# A nanobody against a Leuconostoc helix-turn-helix protein

The starting design is a 116-residue nanobody that meets its target, a helix-turn-helix domain-containing protein from Leuconostoc, with all three binding loops (CDR1, CDR2 and CDR3). Every structure and outcome here is computed rather than measured.

Target sequence: MNRLKELREKQKISLAKLSKILKNKYSQNPSPQTLMRYEKEENQPRTDIFESLADYFDVDPEYLVGWSDIKRKNAQ

Starting nanobody: QLQLVESGGGLVQAGGSMRLSCAASGSIFYYVMGWHRQAPGKQRELVAAILLFAIKDDDSVKGRFTISRDNTKNTVYLQMNSLKVEDTAVYYCARSQHTGFASAYWGQGTQVTVSS

Backbone model:
Amino acid sequence: MNRLKELREKQKISLAKLSKILKNKYSQNPSPQTLMRYEKEENQPRTDIFESLADYFDVDPEYLVGWSDIKRKNAQ
Amino acid sequence: QLQLVESGGGLVQAGGSMRLSCAASGSIFYYVMGWHRQAPGKQRELVAAILLFAIKDDDSVKGRFTISRDNTKNTVYLQMNSLKVEDTAVYYCARSQHTGFASAYWGQGTQVTVSS
């Protein structure tokens, strides 16, 4: 199970807020419903959205997808 | 409909190397791809997985096995180095929407036998 919902809820932001962040900061337009499907693994994100989510939450890709317990291998 | 065909297995001496290939009849681009193995009398276990830039390797093969993919050929690879007798198993390619491989499509498998 990926960590997208966990990371979003730790920052206490809604799916709508995350969608707005991705639009304003990364010029990407996933709807709140699309982000919910990513959280549920009903869809996998495109590469650019995946990279933006990892960048926004400041985690390595492996942590984001739930394959590692180490948020960032070479910075922490 | 989706077909996953593994190849490259066979007999190899301990300490040797082998490369497995998994050719998919459809796209692998936005899917979780993985290699699992099943030894006689044991449960199928994940060996390595790849999704976009993220890679998982089982601790038992870390540093020895490398998963990779070529999206233009819809092919996934497993490079196996420093092979051990305990690596003997049938190796299966899988494609899933889920990082835990729920509802995965599976290949028929390829036998890898490591002799001492």
């Amino acid at each position: 199970m990926n960590r997208l919902k966990e990371l979003r809820e730790k920052q206490k932001i809604s799916l709508a807020k995350l969608s707005k962040i991705l639009k304003n900061k990364y010029s990407q337009n996933p709807s709140p419903q699309t982000l919910m499907r990513y959280e549920k693994e009903e869809n996998q994100p495109r590469t650019d959205i995946f990279e933006s989510l990892a960048d926004y939450f400041d985690v390595d890709p492996e942590y984001l997808v739930g394959w590692s317990d180490i948020k960032r291998k070479n910075a922490q | 409909q989706l077909q996953l065909v593994e190849s490259g297995g066979g007999l190899v001496q301990a300490g040797g190397s082998m490369r497995l290939s998994c050719a998919a009849s459809g796209s692998i681009f936005y899917y979780v791809m993985g290699w699992h193995r099943q030894a006689p009398g044991k449960q199928r276990e994940l060996v390595a997985a790849i999704l976009l830039f993220a890679i998982k390797d089982d601790d038992s093969v870390k540093g020895r096995f490398t998963i990779s993919r070529d999206n233009t050929k819809n092919t996934v690879y497993l490079q196996m180095n420093s092979l051990k007798v305990e690596d003997t198993a049938v190796y299966y390619c899988a494609r899933s929407q889920h990082t835990g491989f729920a509802s995965a499509y599976w290949g028929q498998g390829t036998q890898v036998t490591v002799s001492s």

Numbering runs sequentially along each chain, without an antibody scheme. The binder's Val32, Ala49, Leu51, Ala54, Lys56 and Thr99 gather around target Trp67. CDR1 also reaches target Arg46, CDR2 lies against the helices bearing target Phe50 and Glu62, and CDR3 follows the target loop from Glu41 to Gln44. Each round alters the working design, meaning the best binder so far, and is compared with it.

## CDR3 and its neighbouring loops

For predicted binding, is the variant with asparagine in place of Tyr30 and lysine in place of Thr99 an upgrade or a downgrade?

A large downgrade, with no reliable placement on the target. In the working design, Tyr30 rests against target Arg46, while Thr99 hydrogen-bonds with target Met1, Glu41 and Trp67. A long lysine probably cannot reproduce threonine's short-range bonding, though either change could be responsible.

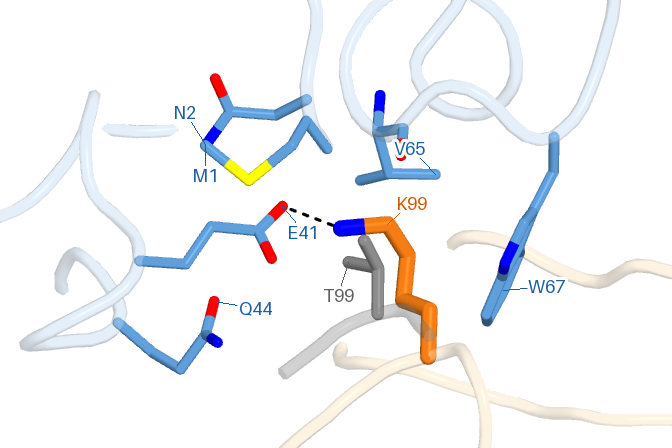
Lysine in place of Thr99 near target Met1, Glu41 and Trp67, with the old side chain gray, the new one orange and target residues blue. Each close-up shows one of several predicted models, with close polar atoms joined by dashes; the text counts only contacts that most of the models share.

Can you tell me whether serine in place of Ile55 and asparagine in place of Gln97 damage the interface?

Yes, predicted binding suffers badly. Ile55 and Gln97 form backbone hydrogen bonds to target Glu62 and Gln44 respectively, and Gln97 also leans on target Glu42. Backbone bonds can in principle survive a new side chain, and with no dependable model of this complex, the loss remains unexplained.

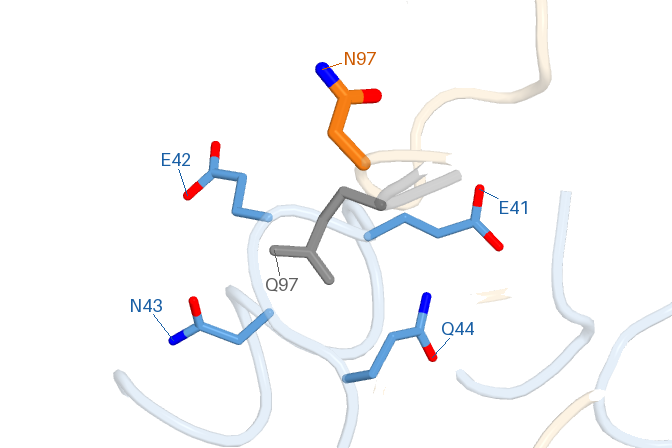
Asparagine in place of Gln97, overlaid on the earlier pose beside target Glu42 and Gln44.

I'm curious: do arginine in place of Gln97 and asparagine in place of His98 leave the target bound more firmly?

No, far less firmly in the prediction, which finds no convincing arrangement. The original residues lie against target Glu42 and Glu41 respectively. Arginine might seem suited to this acidic loop, but complementary charge is evidently not enough in this pairing.

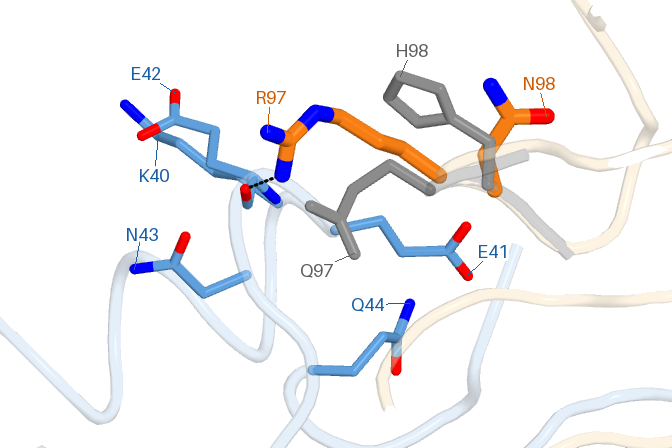
Arginine in place of Gln97 and asparagine in place of His98, alongside target Lys40 through Gln44.

## CDR2 and the surface around target Trp67

Is predicted binding lower or higher with serine in place of Tyr30 and phenylalanine in place of Leu51?

Neither; it is essentially the same, so the working design stays. Phenylalanine keeps leucine's contacts with target Gln44 and Trp67 and adds target Phe50 and Val65, while serine only grazes target Arg46 and its neighbours. Binder Leu52 gains target Thr47, and binder Gln97 loses target Glu42. The gains and losses may cancel.

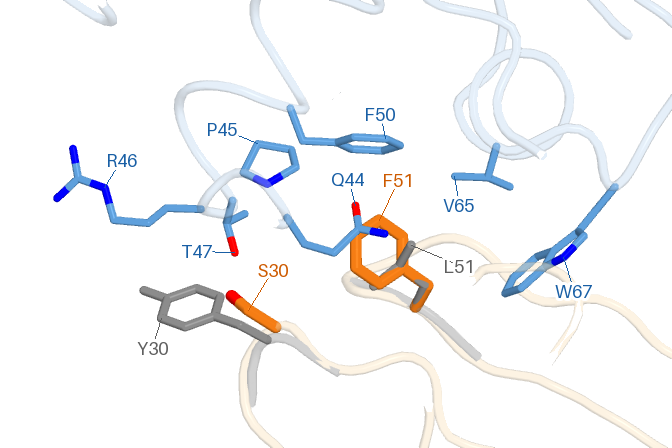
Phenylalanine in place of Leu51 and serine in place of Tyr30, with target Gln44, Arg46, Phe50 and Trp67.

Do methionine in place of Leu51 and serine in place of Gln97 raise predicted binding?

They don't; they lower it sharply and leave the binder's position uncertain. Leu51 normally fits against target Gln44 and Trp67, and Gln97 bonds to that same target glutamine. A more flexible side chain at one position and a shorter one at the other may loosen this shared patch.

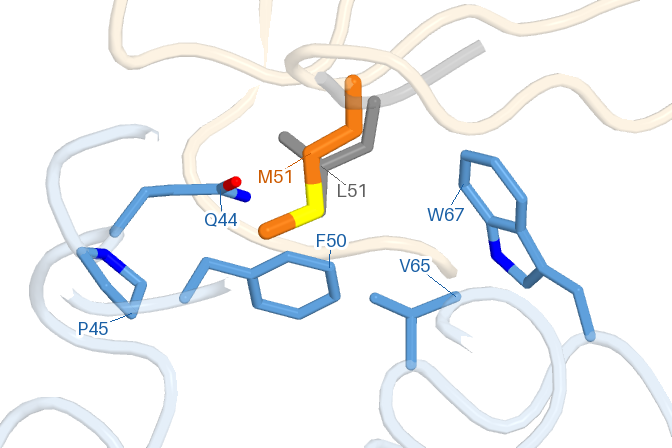
Methionine in place of Leu51 near target Gln44, Phe50 and Trp67.

Do threonine in place of Phe53 and leucine in place of Lys56 reduce affinity?

No, predicted affinity increases, and both changes enter the working design. Phe53 lies against target Thr47, Glu51 and Pro61, which threonine only brushes. Leucine keeps lysine's contact with target Trp67, and binder Leu52 picks up target Pro45. An uncharged, hydrophobic neighbour may suit the tryptophan better, but this round cannot divide the credit.

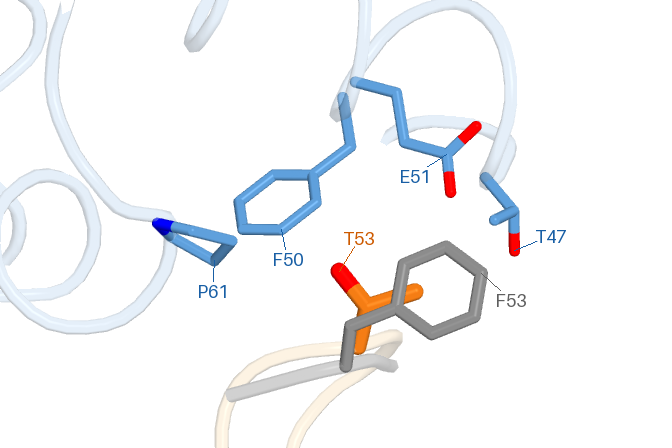
Threonine in place of Phe53 beside target Thr47, Phe50, Glu51 and Pro61.

Is the variant with lysine in place of Leu56 and valine in place of Thr99 an upgrade or a downgrade?

A downgrade in predicted binding. Lysine still touches target Trp67. Valine fits against target Met1, Glu41 and Trp67, but of threonine's hydrogen bonds it keeps only the backbone link to Glu41. Since valine resembles threonine in shape, the missing hydroxyl is a plausible cost, as is the returning lysine.

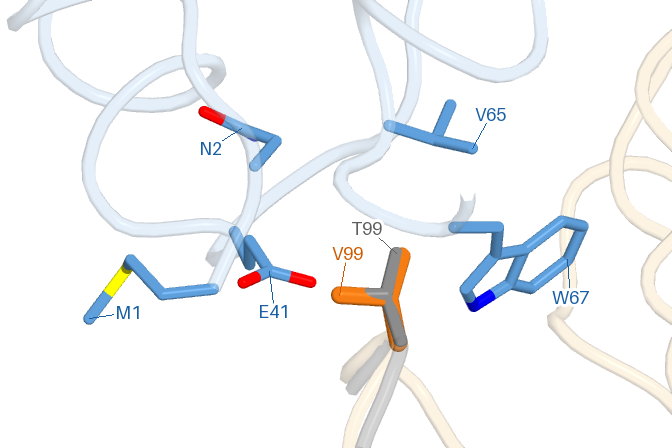
Valine in place of Thr99 among target Met1, Glu41 and Trp67.

## CDR1 and the adjoining CDR2 residues

Could you tell me whether phenylalanine in place of Tyr30 and leucine in place of Ala49 harm the interface?

Yes, binding is expected to suffer greatly, and no trustworthy pose emerges. Tyr30, which contacts target Pro45 and Arg46, gives up only a hydroxyl. Ala49 sits directly against target Trp67, so crowding by leucine seems the likelier cause, though it is not tested alone.

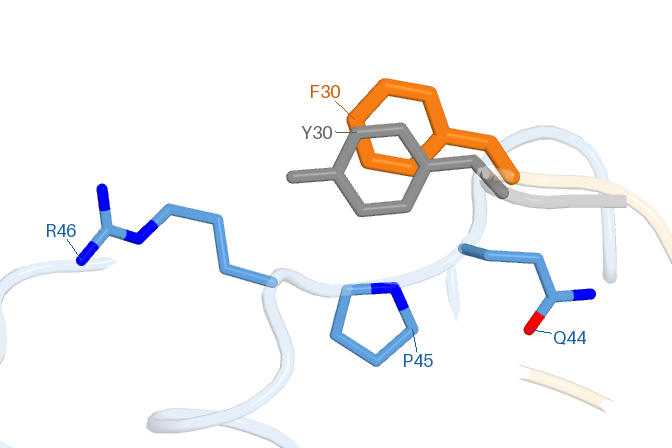
Phenylalanine in place of Tyr30, superimposed on the earlier pose near target Pro45 and Arg46.

Would aspartate in place of Tyr30 and leucine in place of Val32 hold the target more firmly than the working design does?

No, much less firmly as modelled, with no clear docking position. Aspartate could in principle pair with target Arg46, which Tyr30 touches. Val32, however, already reaches target Trp67, and lengthening it may push that ring away.

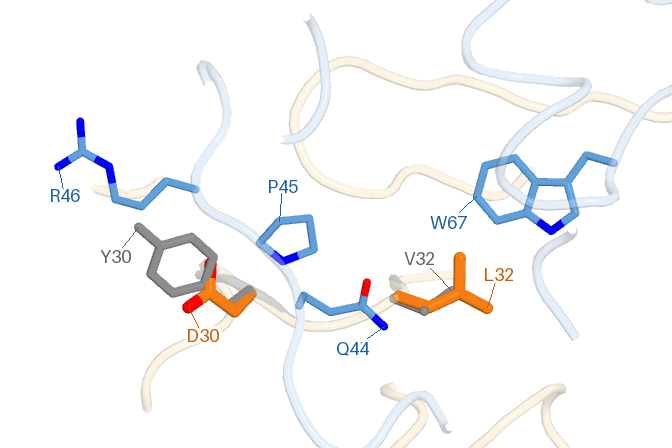
Aspartate in place of Tyr30 and leucine in place of Val32, laid onto the earlier pose with target Arg46 and Trp67.

Is computed binding lower or higher with threonine in place of Leu51 and tryptophan in place of Leu56?

Far lower, and the complex is too uncertain to interpret. Both leucines contact target Trp67, with Leu51 also meeting target Gln44. Threonine offers less hydrophobic surface and tryptophan needs much more room, so the pair may underfill one spot and overfill another.

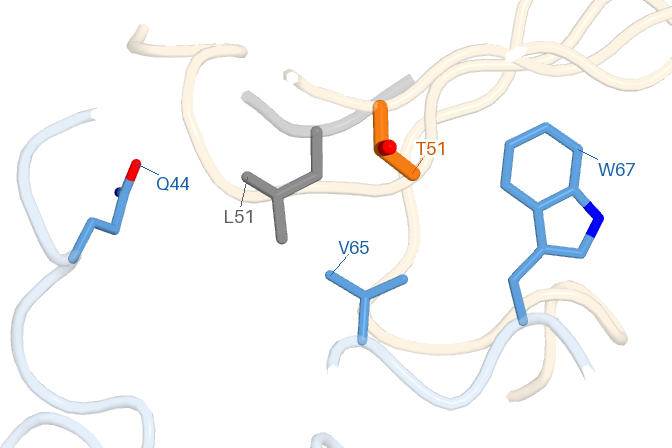
Threonine in place of Leu51 beside target Gln44, Val65 and Trp67.

Does threonine in place of Tyr30 raise predicted binding?

It does, and it joins the working design. Tyrosine presses against target Pro45 and Arg46, whereas threonine merely skims these and target Gln44. Made alone, this change earns the credit, although lighter contact does not itself explain a gain. Perhaps removing the ring lets the rest of the binder settle more comfortably.

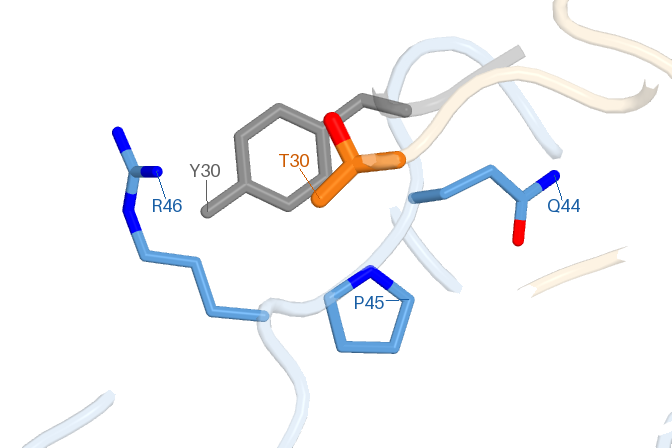
Threonine in place of Tyr30 near target Gln44, Pro45 and Arg46.

Do valine in place of Thr30 and isoleucine in place of Thr99 reduce affinity?

Yes, predicted affinity falls steeply, and the binder has no well-defined placement. Both changes remove a hydroxyl. Thr30 hardly meets the target, but the side chain of Thr99 bonds to target Glu41 and the backbone of target Met1, making its replacement the stronger suspect.

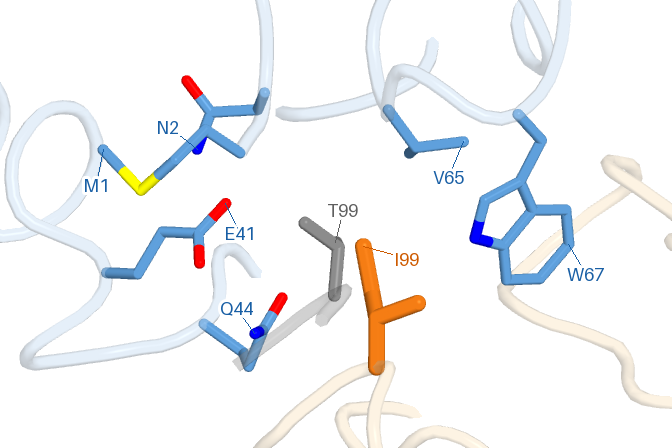
Isoleucine in place of Thr99 near target Met1, Glu41 and Trp67.

## CDR2 along the target helices

Is the variant with histidine in place of both Leu51 and Ala54 an upgrade or a downgrade?

A large predicted downgrade, without a credible bound structure. Ala54 nestles among target Pro61, Glu62, Val65 and Trp67, and Leu51 touches the same tryptophan. Polar rings probably fit poorly on this close, mostly hydrophobic surface, especially where alanine puts only a methyl group.

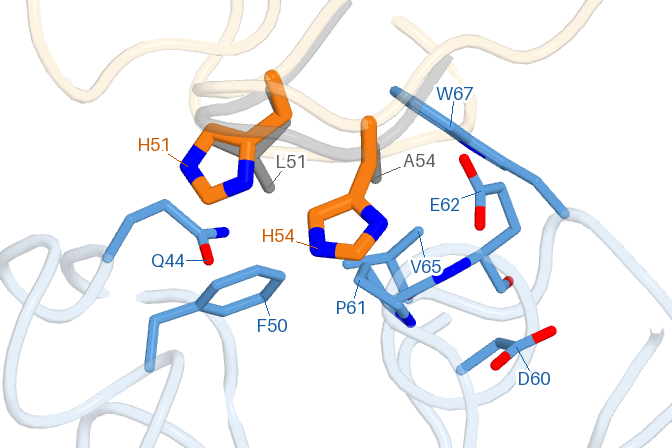
Histidine in place of Ala54 and Leu51, overlaid on the earlier pose with target Pro61, Glu62, Val65 and Trp67.

Can you say whether serine in place of Phe29 and valine in place of Leu52 damage the interface?

No, they benefit predicted binding, and both are carried forward. Valine retains leucine's contact with target Phe50 and adds target Thr47. Phe29 only grazes target Arg46 and Thr47, and serine makes no lasting contact. A compact fit against the helix may help, as may shedding a little-used aromatic ring.

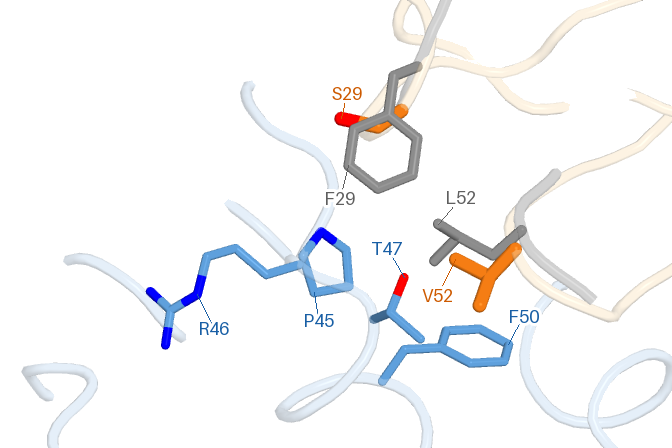
Valine in place of Leu52 and serine in place of Phe29, with target Arg46, Thr47 and Phe50.

I wonder, do lysine in place of Leu56 and tyrosine in place of Asp57 leave the target bound more firmly?

No, far less firmly by prediction. Lysine still meets target Trp67, and neither residue at binder position 57 steadily touches the target, yet the pose shifts. Binder Leu51, Val52 and Ala54 lose target Gln44, Phe50 and Val65 respectively. Binder Ser29 now bonds to target Thr47, and binder Val52 and Thr53 engage target Glu51, apparently without making up for the lost packing.

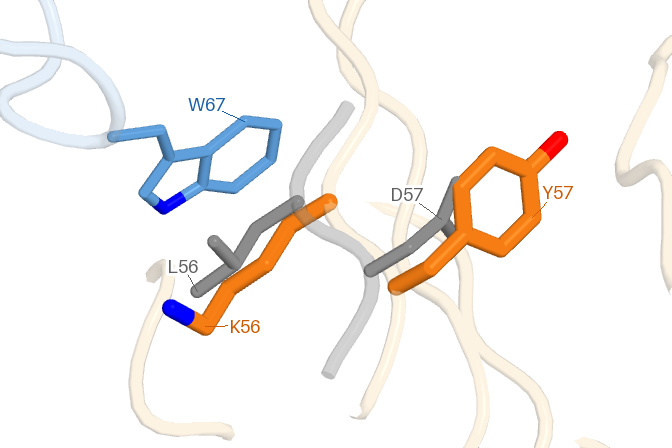
Lysine in place of Leu56 and tyrosine in place of Asp57, with target Trp67.

Is modelled binding lower or higher with phenylalanine in place of both Val32 and Val52?

Much lower, with no settled pose. Val32 supports target Trp67, while Val52 meets target Thr47 and Phe50. Aromatic rings can stack favourably, but they need space, and sites already reached by valine may offer too little.

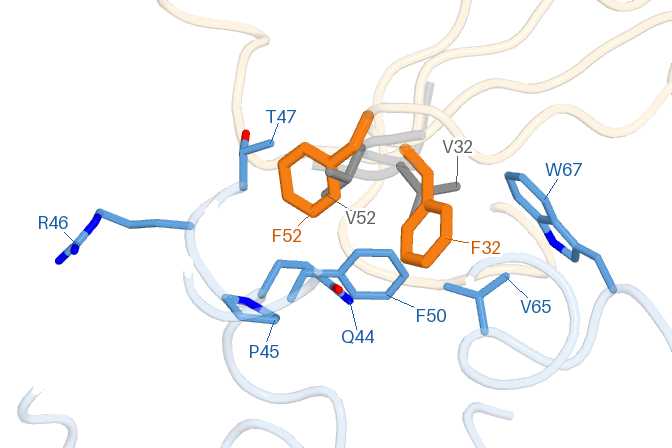
Phenylalanine in place of Val52 and Val32, near target Thr47, Phe50 and Trp67.

Do phenylalanine in place of Val52 and valine in place of Thr99 raise predicted binding?

They don't; they lower it greatly. Phenylalanine keeps target Thr47 and Phe50 and spreads onto target Pro45 and Arg46, while binder Leu51 loses target Gln44. Of the hydrogen bonds at position 99, valine again retains only the backbone link to target Glu41. The broader packing seems a poor trade for those polar contacts, and may itself be disruptive.

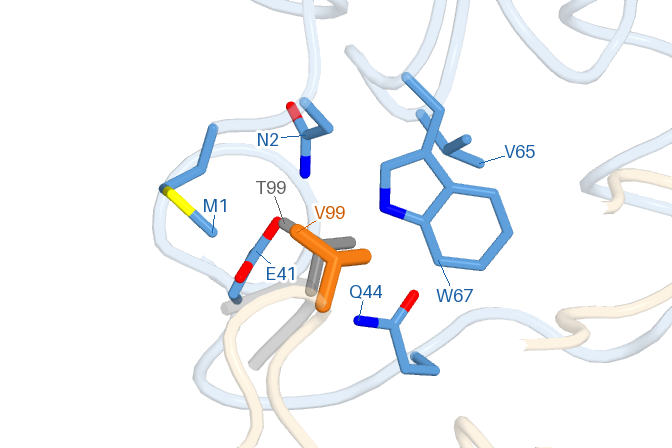
Valine in place of Thr99 beside target Met1, Glu41 and Trp67.

Do leucine in place of Val52 and lysine in place of Ile55 reduce affinity?

Yes, computed affinity drops heavily, and the binder cannot be placed with confidence. Val52 contacts target Thr47 and Phe50, but earlier working designs accommodate leucine there, which casts suspicion on lysine. Ile55 bonds to target Glu62 through its backbone, so a positive side chain need not point toward that acid.

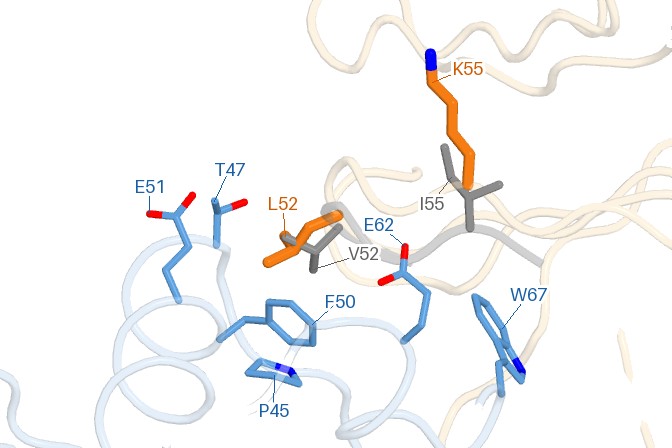
Leucine in place of Val52 and lysine in place of Ile55, laid onto the earlier pose with target Thr47, Phe50 and Glu62.

## The interface as a whole

The best design overall has serine in place of Phe29, threonine in place of Tyr30, valine in place of Leu52, threonine in place of Phe53 and leucine in place of Lys56. It ranks far above the start in predicted binding, and its interface is modelled with confidence.

Its sequence: QLQLVESGGGLVQAGGSMRLSCAASGSISTYVMGWHRQAPGKQRELVAAILVTAILDDDSVKGRFTISRDNTKNTVYLQMNSLKVEDTAVYYCARSQHTGFASAYWGQGTQVTVSS

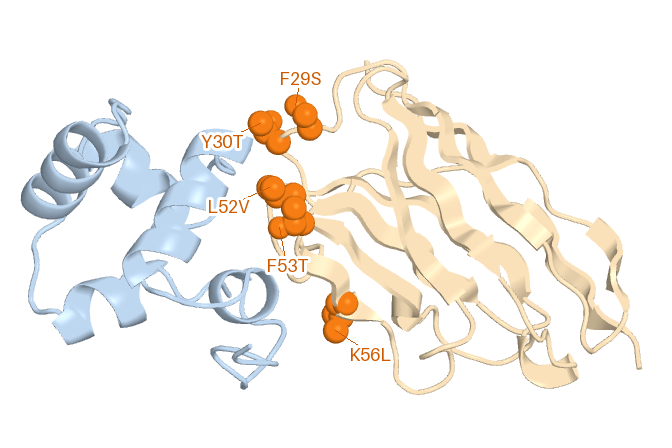
The whole final complex, with the target pale blue, the binder pale orange and side chains that differ from the start as orange spheres.

The predictions favour a binder that surrounds target Trp67 with small or medium hydrophobic side chains: Val32, Ala49, Leu51, Ala54 and Leu56. Beside these, a compact Val52 covers target Thr47 and Phe50. They also favour keeping the polar anchors: binder Thr99, with its hydroxyl bonded to target Met1 and Glu41, and the backbones of binder Ile55 and Gln97, bonded to target Glu62 and Gln44. Binder His98 stays against target Glu41.

At binder positions 29, 30 and 53, the preferred design has small polar residues instead of aromatic rings, although only the change at 30 is tested alone. With the caution that paired changes share the blame, the predictions argue against enlarging binder positions 32, 49, 52 or 54, putting polar residues at 51 or lysine at 55 or 56, and replacing Gln97 or Thr99.